# Fitting a nanobody to a loop and a strand of a bacterial acetyltransferase

The surface before us has two parts: a loop bearing leucines and an arginine, and a stretch of β-sheet where valines sit among glutamates. It belongs to our target, a domain of the dihydrolipoyllysine-residue acetyltransferase component of a bacterial pyruvate dehydrogenase complex.

The target sequence is: MKVTVKVPRLGLTVEDAMVMEWHKQVGDAVEAGEVIGVIEADKVTVELESPATGTLTEIIGQVGETYEIGAPLAVLDV

The binder, a nanobody of 121 residues, starts as: EVQLVESGGRLVRTGGSLRLSCAASGRTSSINEMGWFRQAPGKEREVVAAITVSTGDTWHADFVKGRFTISRDNAKNTVYLQMNSLKPEDTAVYYCAAFVLYPGGRTEIYWGQGTQVTVSS

Backbone model:
């Protein structure tokens, strides 16, 4: 079963966010609520949490790239 | 959890004025930003104005260009939207929103039920 990790809203007026870091690699096990990366918009930096327990199978968001709210950043096999 | 209750929406004439209110309750100490969105029939919900709770800094969308002003009562968790020079294009359901940044980096947006503003020609 696939679960997509997406750009969360970082503020009421924010339309996109930059991927700052990944803390996990493809193939890593992750737990629901575990921090797997860091994203930033304007002056807000937010830790990106896994929505589910499973295996990280794909990293879509590239460090230094900006993505719209709701855009896919990673895929989990749950 | 945060609850938001909007009030003040009604029918007004073109060129008229209206003030909307939004009272927040619940775990209000975690609210980072409050604001107003609107949604007209068949259109996407769009941000109108926002205010940062800790600083009082405000932001207004270009389409309200000096006509709408967001403000906050510092003694209470209540925000207002003063709407002047209303146009038929401003007709929409207006929603209050609260953005919460929790410890650990999780974020949430809480929405009110909406209040109808209708601007007649």
């Amino acid at each position: 079963m696939k679960v997509t990790v997406k750009v969360p809203r970082l503020g009421l007026t924010v339309e996109d966010a930059m991927v700052m870091e990944w803390h996990k690699q493809v193939g890593d096990a992750v737990e629901a609520g575990e921090v797997i990366g860091v994203i930033e918009a304007d002056k807000v930096t937010v830790e990106l949490e896994s929505p589910a327990t499973g295996t990280l199978t794909e990293i879509i968001g590239q460090v230094g790239e900006t993505y719209e709210i709701g855009a896919p950043l990673a895929v989990l096999d749950v | 959890e945060v609850q938001l209750v909007e009030s003040g929406g009604r029918l007004v004439r073109t060129g008229g004025s209206l003030r909307l209110s939004c009272a927040a309750s619940g775990r209000t100490s975690s609210i980072n930003e409050m604001g107003w969105f609107r949604q007209a029939p068949g259109k996407e919900r769009e941000v109108v104005a926002a205010i940062t709770v800790s600083t009082g800094d405000t932001w207004h969308a270009d389409f309200v260009k000096g006509r709408f002003t967001i403000s906050r009562d510092n003694a209470k968790n209540t925000v207002y939207l003063q709407m002047n020079s209303l146009k038929p294009e401003d007709t929409a359901v207006y929603y209050c929103a609260a953005f919460v940044l929790y410890p650990g980096g999780r974020t949430e947006i809480y929405w009110g039920q909406g209040t109808q503003v209708t601007v007649s020609s």

Every structure and every change in binding here is computed, not measured. Numbering runs sequentially along each chain and follows no antibody scheme. All mutations are in the binder, whose variable loops are CDR1, CDR2 and CDR3. Each variant is made from, and compared with, the best design so far, our working design.

## The binder's CDR1 and CDR3

Would you call p.Gly105Arg a gain or a loss for binding? The prediction is neither; a wash. This CDR3 position acquires a long, positive side chain, but the binder cannot be placed reliably on the target with or without it, so we have no contacts to interpret. We keep the starting design.

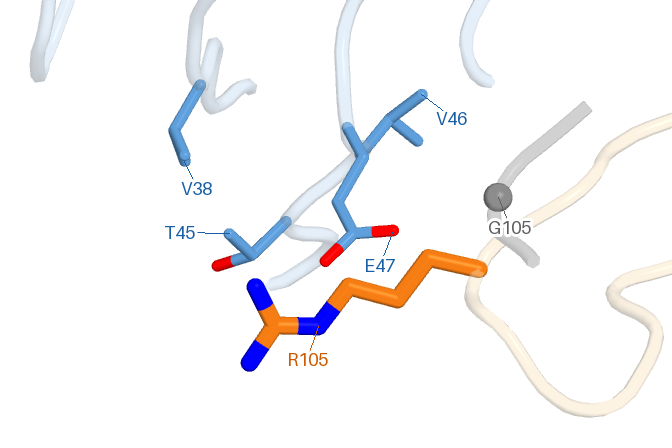
The p.Gly105Arg site, with the old residue in gray, the new in orange, and target Val38, Thr45, Val46 and Glu47 in blue. Here and below, any dashes link polar atoms that lie close in one sampled model; the text follows the consensus of the predictions, so the two can differ.

What happens to affinity when p.Glu33Met is introduced? Predicted affinity falls. A carboxylate in CDR1 gives way to a nonpolar chain of similar length. Perhaps the acid is useful, though with both placements uncertain we cannot see how.

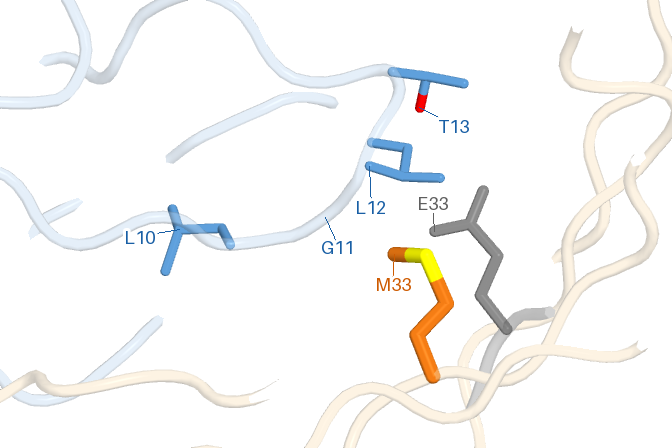
The p.Glu33Met site beside target Leu10, Gly11, Leu12 and Thr13.

If p.Ala97Val + p.Phe99Tyr + p.Leu101His + p.Gly105Ala were the only differences from the working design, would binding stay the same? No, it is predicted to decrease. These mutations add bulk or polarity along CDR3, but we have no dependable contacts and cannot single out any of the four.

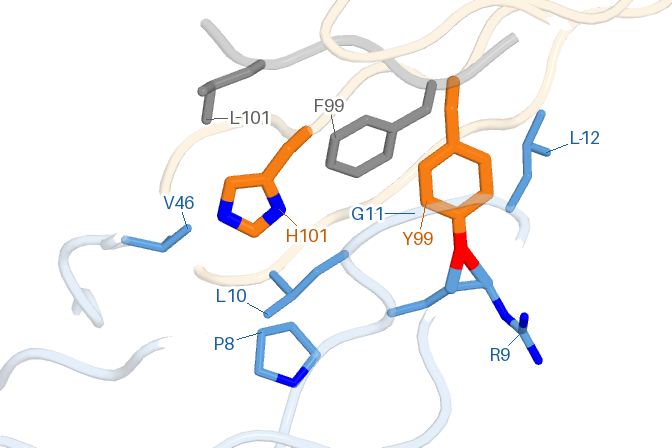
The p.Phe99Tyr + p.Leu101His sites, with target Pro8 through Leu12 and Val46.

After p.Gly35Phe, does the binder hold the target more or less avidly? Less avidly, by computation. An aromatic ring may be hard to accommodate where CDR1 had no side chain, although neither complex is defined well enough to show it. The starting design stands.

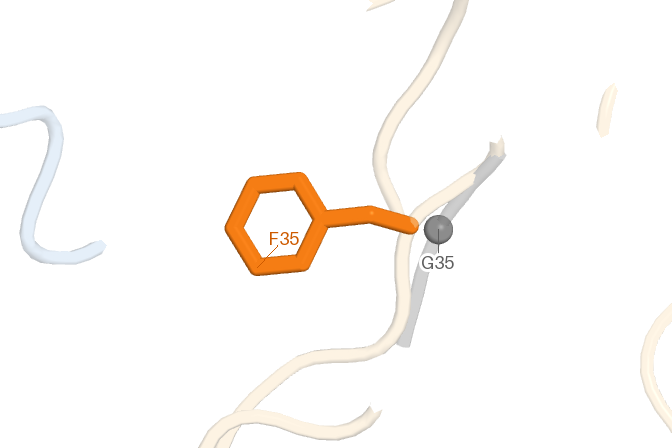
The p.Gly35Phe site, with the old binder laid onto the new pose and no target residue near enough to draw.

As we decide what to keep, should p.Ile109Leu bind worse than the working design? No, it is predicted to bind better. The binder now takes a definite position, with Leu109 of CDR3 just grazing the target's Arg9 and Leu12. Moving the side chain's branch away from the backbone may ease the fit, but such light contacts hardly explain the gain alone. This becomes our working design.

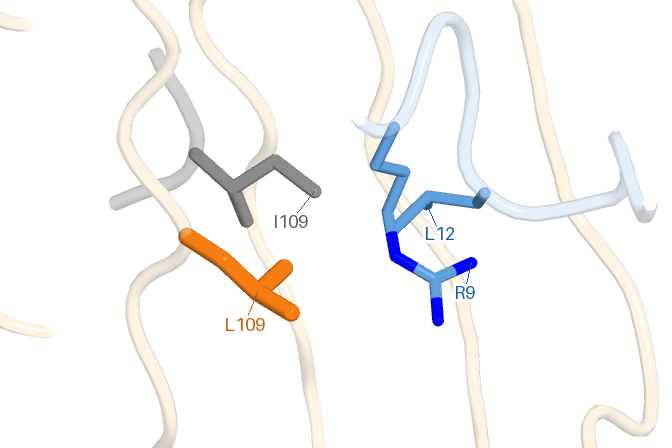
The p.Ile109Leu site beside target Arg9 and Leu12.

## Around the target's Leu12 and Thr13

What's the verdict on p.Met34Tyr + p.Trp59Ser + p.Gly104Lys + p.Leu109Val? Unfavourable, with weaker predicted binding. In the working design, Met34 and Leu109 brush the target loop, Trp59 rests on target Thr13, and Gly104 makes a backbone hydrogen bond with target Glu49. The variant has no clear placement, and any of these disturbances could contribute.

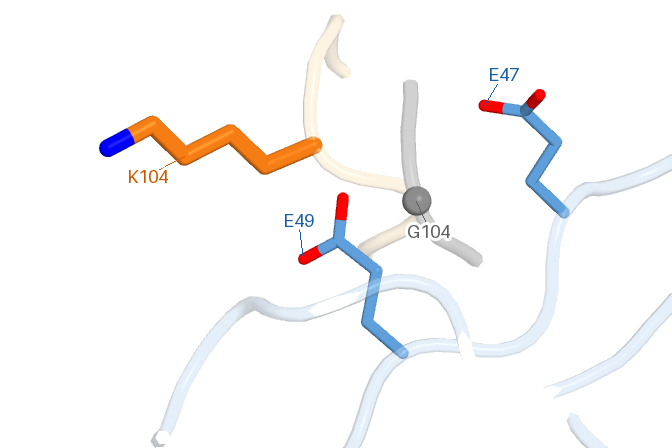
The p.Gly104Lys site with target Glu47 and Glu49.

In your view, is p.Trp59Leu a gain or a loss? A loss, the prediction says. This time the CDR2 tryptophan lying against target Thr13 changes alone, and the binder's position becomes uncertain. Leucine is also hydrophobic, so we may infer that the broad, flat ring offers something a smaller branched chain lacks.

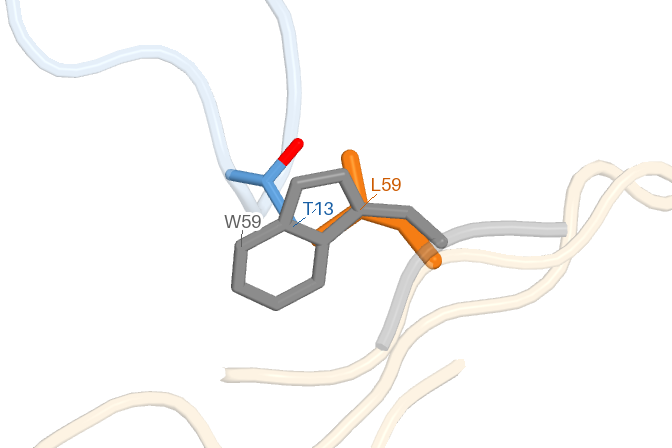
The p.Trp59Leu site next to target Thr13.

What does p.Glu33Asn do to affinity? Computed affinity falls sharply. The binder's Glu33 lies against target Leu12 and hydrogen-bonds to its backbone, whereas the variant finds no settled arrangement. Asparagine can form hydrogen bonds too, but it is shorter and neutral, so reach or charge probably matters.

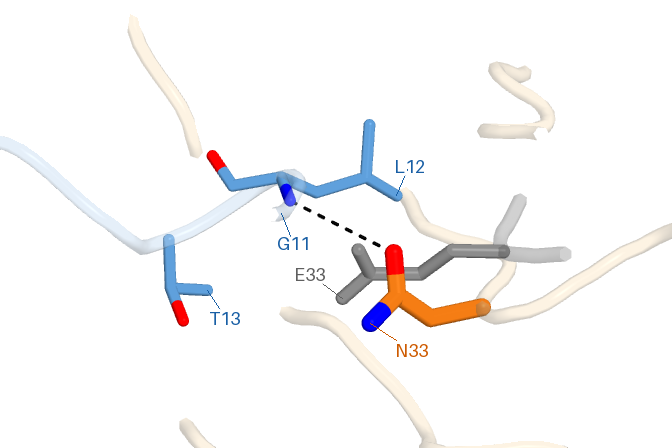
The p.Glu33Asn site with target Gly11, Leu12 and Thr13.

With p.Ala50Gly as the only difference, would binding remain the same? No, it is expected to decrease. Ala50 in CDR2 sets its methyl group against target Leu12, and without it the complex is poorly defined. Glycine may leave a small gap beside the leucine, or loosen the binder's backbone.

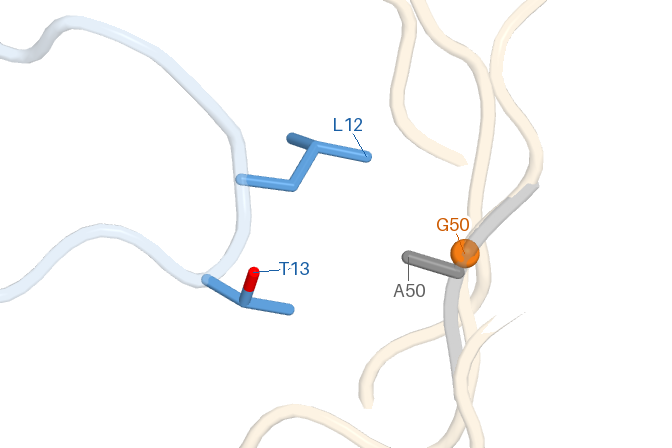
The p.Ala50Gly site with target Leu12 and Thr13.

Does p.Glu33Arg make the binder more or less avid? Far less avid, as modelled. Arginine reverses the charge and cannot replace the carboxylate as a hydrogen-bond acceptor for the backbone of target Leu12; no trustworthy placement remains. Methionine, asparagine and arginine all fall short here, suggesting that glutamate's length and acidic tip work together. Our working design still carries only p.Ile109Leu.

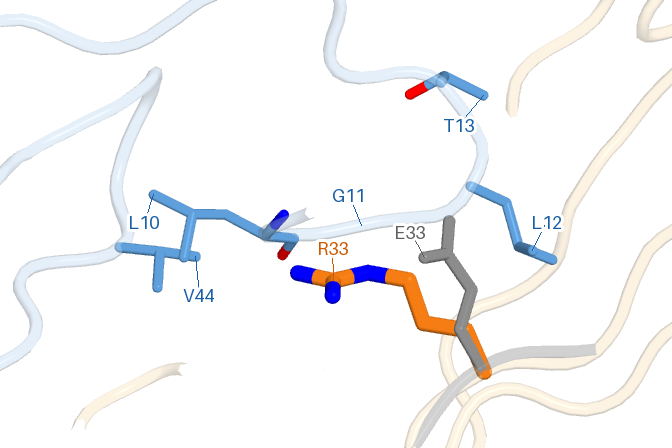
The p.Glu33Arg variant laid onto the earlier pose, with target Leu10 through Thr13 and Val44.

## CDR3 along the target's strand

Should we expect p.Gly105Ala to bind worse than the working design? No, its predicted binding is better. Gly105 only skims the target's Pro8, Val46 and Glu47, while Ala105 nestles against Pro8 and forms a backbone-to-backbone hydrogen bond with Glu47. Alanine may steady CDR3 beside the strand, apparently outweighing the loss of packing between binder Leu101 and target Val46. We carry it forward.

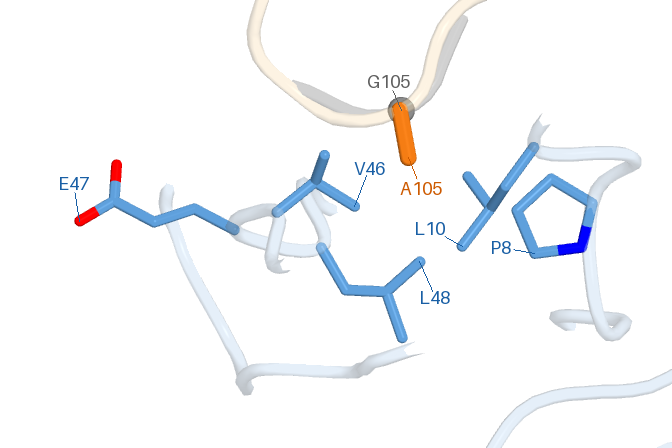
The p.Gly105Ala site among target Pro8, Leu10, Val46, Glu47 and Leu48.

And your verdict on p.Gly104Pro? Very unfavourable, with much weaker predicted binding. The backbone of binder Gly104 pairs with that of target Glu49, and the proline variant cannot be positioned with any certainty. Proline lacks an amide hydrogen and restricts backbone angles, either of which could upset this stretch of CDR3.

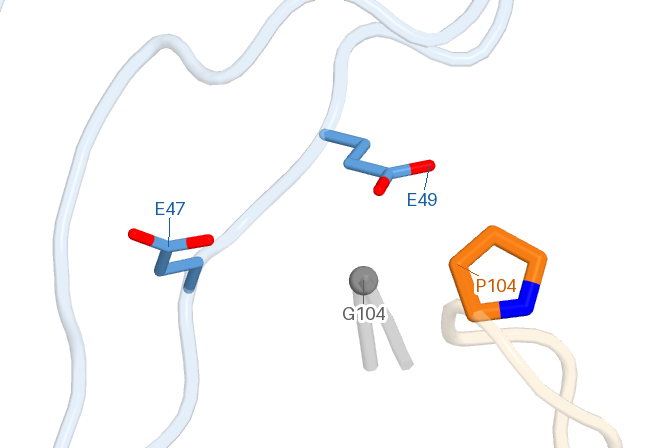
The p.Gly104Pro variant laid onto the earlier pose, with target Glu47 and Glu49.

Would you judge p.Met34Val + p.Ala50Tyr + p.Gly104Leu + p.Arg106Asn a gain or a loss? A large predicted loss. Asparagine removes the charge behind the salt bridge from binder Arg106 to target Glu49, and tyrosine may crowd target Leu12 where alanine fitted. Met34's light touch on that leucine and Gly104's backbone bond are also at stake. Without a reliable structure, we cannot apportion the damage.

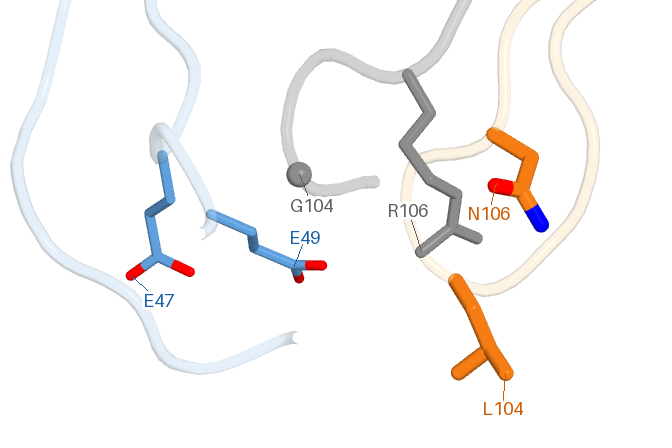
The p.Gly104Leu + p.Arg106Asn sites laid onto the earlier pose, with target Glu47 and Glu49.

Where does affinity go with p.Asp57Arg + p.Gly104Asn + p.Ala105Gly + p.Thr107Ile? Modelled affinity drops steeply. Beforehand, binder Asp57 has no lasting partner, Thr107 grazes target Arg9, and Gly104 and Ala105 bond to the strand's backbone; afterwards, the placement is unclear. Undoing the helpful alanine plausibly costs something, but three other mutations accompany it. The working design keeps Ala105 and Leu109.

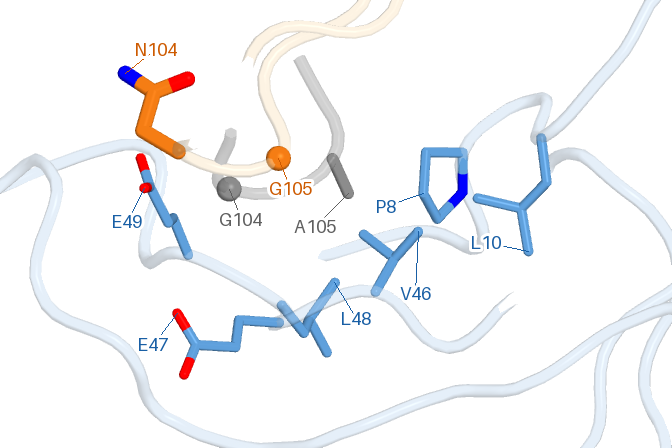
The p.Gly104Asn + p.Ala105Gly sites, with target Pro8, Leu10 and Val46 through Glu49.

## CDR3 across both loop and strand

If we introduce p.Ser30Asn + p.Ala105Arg + p.Glu108Asp + p.Leu109Phe, does binding stay the same? No, it is predicted to increase. Arg105 keeps the backbone bond to target Glu47, adds a salt bridge to it, and lies along Thr45, Val46 and Glu47 in place of Pro8. Phe109 presses on target Arg9 and Leu12, which leucine only brushed. Binder positions 30 and 108 make no persistent contact before or after.

The neighbours shift too. Binder Ala97 gains packing with target Leu12, Arg106 with target Glu49, and Thr107 with target Val46. Meanwhile, binder Phe99 loses its packing with Arg9 and Leu12, and Gly104 its bond to Glu49. The arginine and the new ring are plausible contributors, though this variant isolates neither. All four mutations enter the working design.

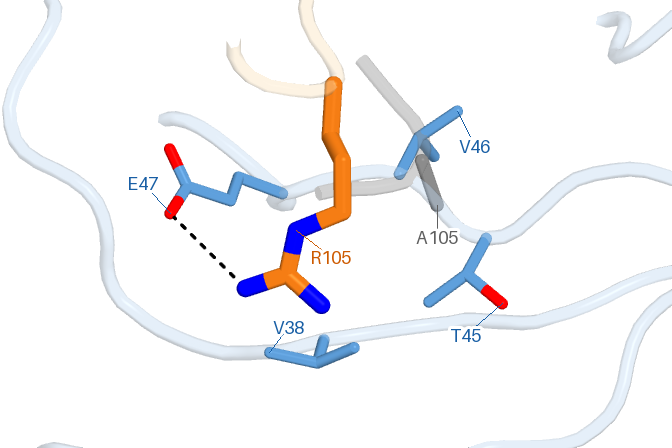
The p.Ala105Arg site, with the old binder laid onto the new pose, beside target Val38, Thr45, Val46 and Glu47.

After p.Thr52Val + p.Ala98Leu + p.Phe99Met + p.Arg105Lys, is binding more or less avid? Much less, by prediction. In the working design, Thr52 makes no regular contact, Ala98 skims target Leu12, Phe99 covers target Leu10 and Gly11, and Arg105 follows the strand. The variant has no dependable placement. Keeping a positive charge at 105 does not protect it, but added bulk at 98 or the missing ring at 99 could equally be responsible.

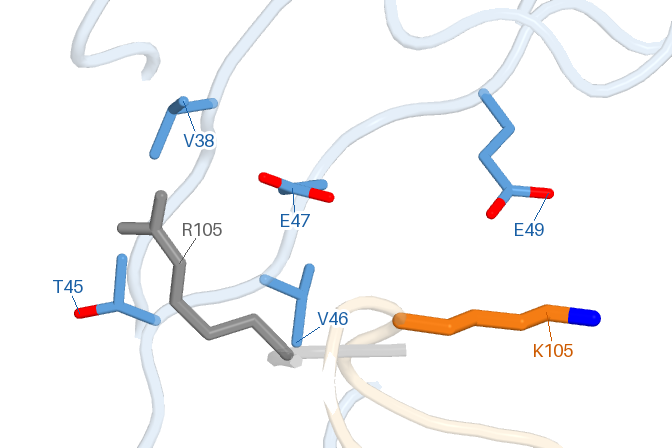
The p.Arg105Lys site laid onto the earlier pose, with target Val38, Thr45, Val46, Glu47 and Glu49.

Would you expect p.Thr107Ala to bind worse than the working design? It should bind better, the computation says. Thr107 leans on target Val46, which alanine scarcely reaches, and binder Arg106 loses its packing against target Glu49 while keeping the salt bridge. These contacts do not explain the gain; perhaps a smaller residue lets CDR3 sit with less strain. We adopt Ala107.

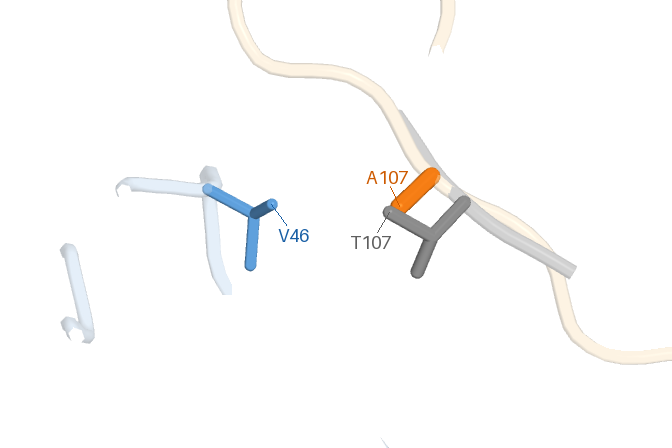
The p.Thr107Ala site next to target Val46.

What verdict would you give p.Gly35Phe + p.Trp59Thr + p.Phe99Met + p.Phe109Asp? Strongly unfavourable, with far weaker computed binding. The binder gives up its rings against target Thr13, against Leu10 and Gly11, and against Arg9 and Leu12. It also gains bulk at position 35, where glycine just meets Leu12, and no convincing complex emerges. Aspartate might seem a partner for Arg9, but it would put a charge beside Leu12 as well. We cannot separate these effects.

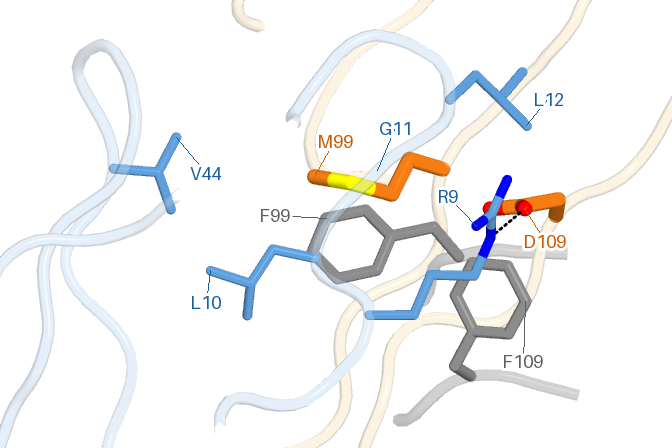
The p.Phe99Met + p.Phe109Asp sites, with target Arg9 through Leu12 and Val44.

Is p.Arg105Gly, to your mind, a gain or a loss? A predicted loss. Glycine retains the backbone bond to target Glu47 but gives up the packing on Thr45 and Val46, which suggests that arginine's long side chain contributes in its own right. Recall that the same two residues fare about equally in the starting design: arginine may help only once the rest of the binder is seated. Arg105 stays.

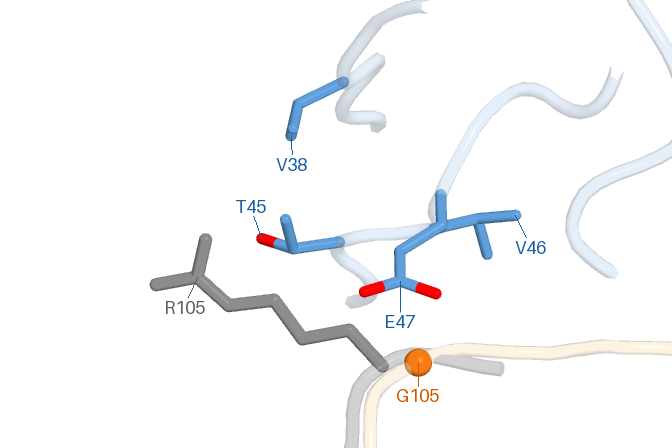
The p.Arg105Gly site with target Val38, Thr45, Val46 and Glu47.

## The whole interface

The best design carries p.Ser30Asn + p.Gly105Arg + p.Thr107Ala + p.Glu108Asp + p.Ile109Phe. It is predicted to bind far better than the start, through a well-defined interface.

Its sequence is: EVQLVESGGRLVRTGGSLRLSCAASGRTSNINEMGWFRQAPGKEREVVAAITVSTGDTWHADFVKGRFTISRDNAKNTVYLQMNSLKPEDTAVYYCAAFVLYPGRRADFYWGQGTQVTVSS

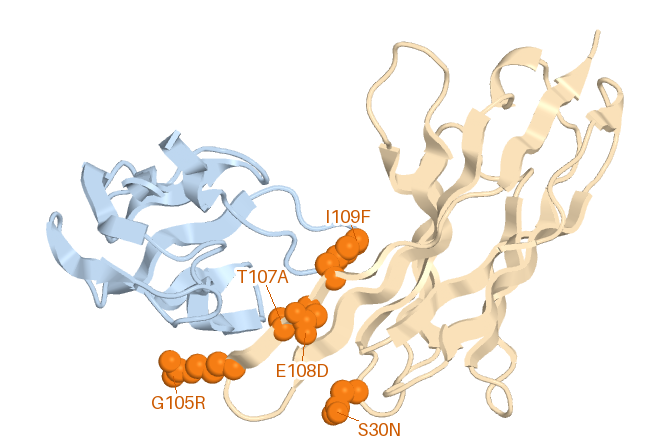
The whole final complex, with the target pale blue, the binder pale orange, and side chains that differ from the start as orange spheres.

So what does this target want? At its loop, the predictions favour a largely hydrophobic pocket for Leu12, built from binder Ala50, Ala97 and Phe109 with framework residues Phe37 and Val47, while Glu33 bonds to the leucine's backbone. Aromatic binder residues cover the rest: Trp59 on Thr13, Phe99 on Leu10 and Gly11, and Phe37, Phe109 and Trp111 on Arg9. The framework positions are never varied, and Phe99 changes only in company, so their preferences are less certain.

Along the strand, the predictions favour a CDR3 that pairs its backbone with target Glu47, lays Arg105 over target Thr45 and Val46, sets Leu101 on target Val44, and offers the positive Arg106 to target Glu49. At binder position 107, alanine is preferred to threonine despite touching less.

They argue against trading the binder's Glu33 for a neutral or positive residue, shrinking Trp59, stripping Ala50 or Arg105 to glycine, and placing proline at 104 or a bulky ring at 35.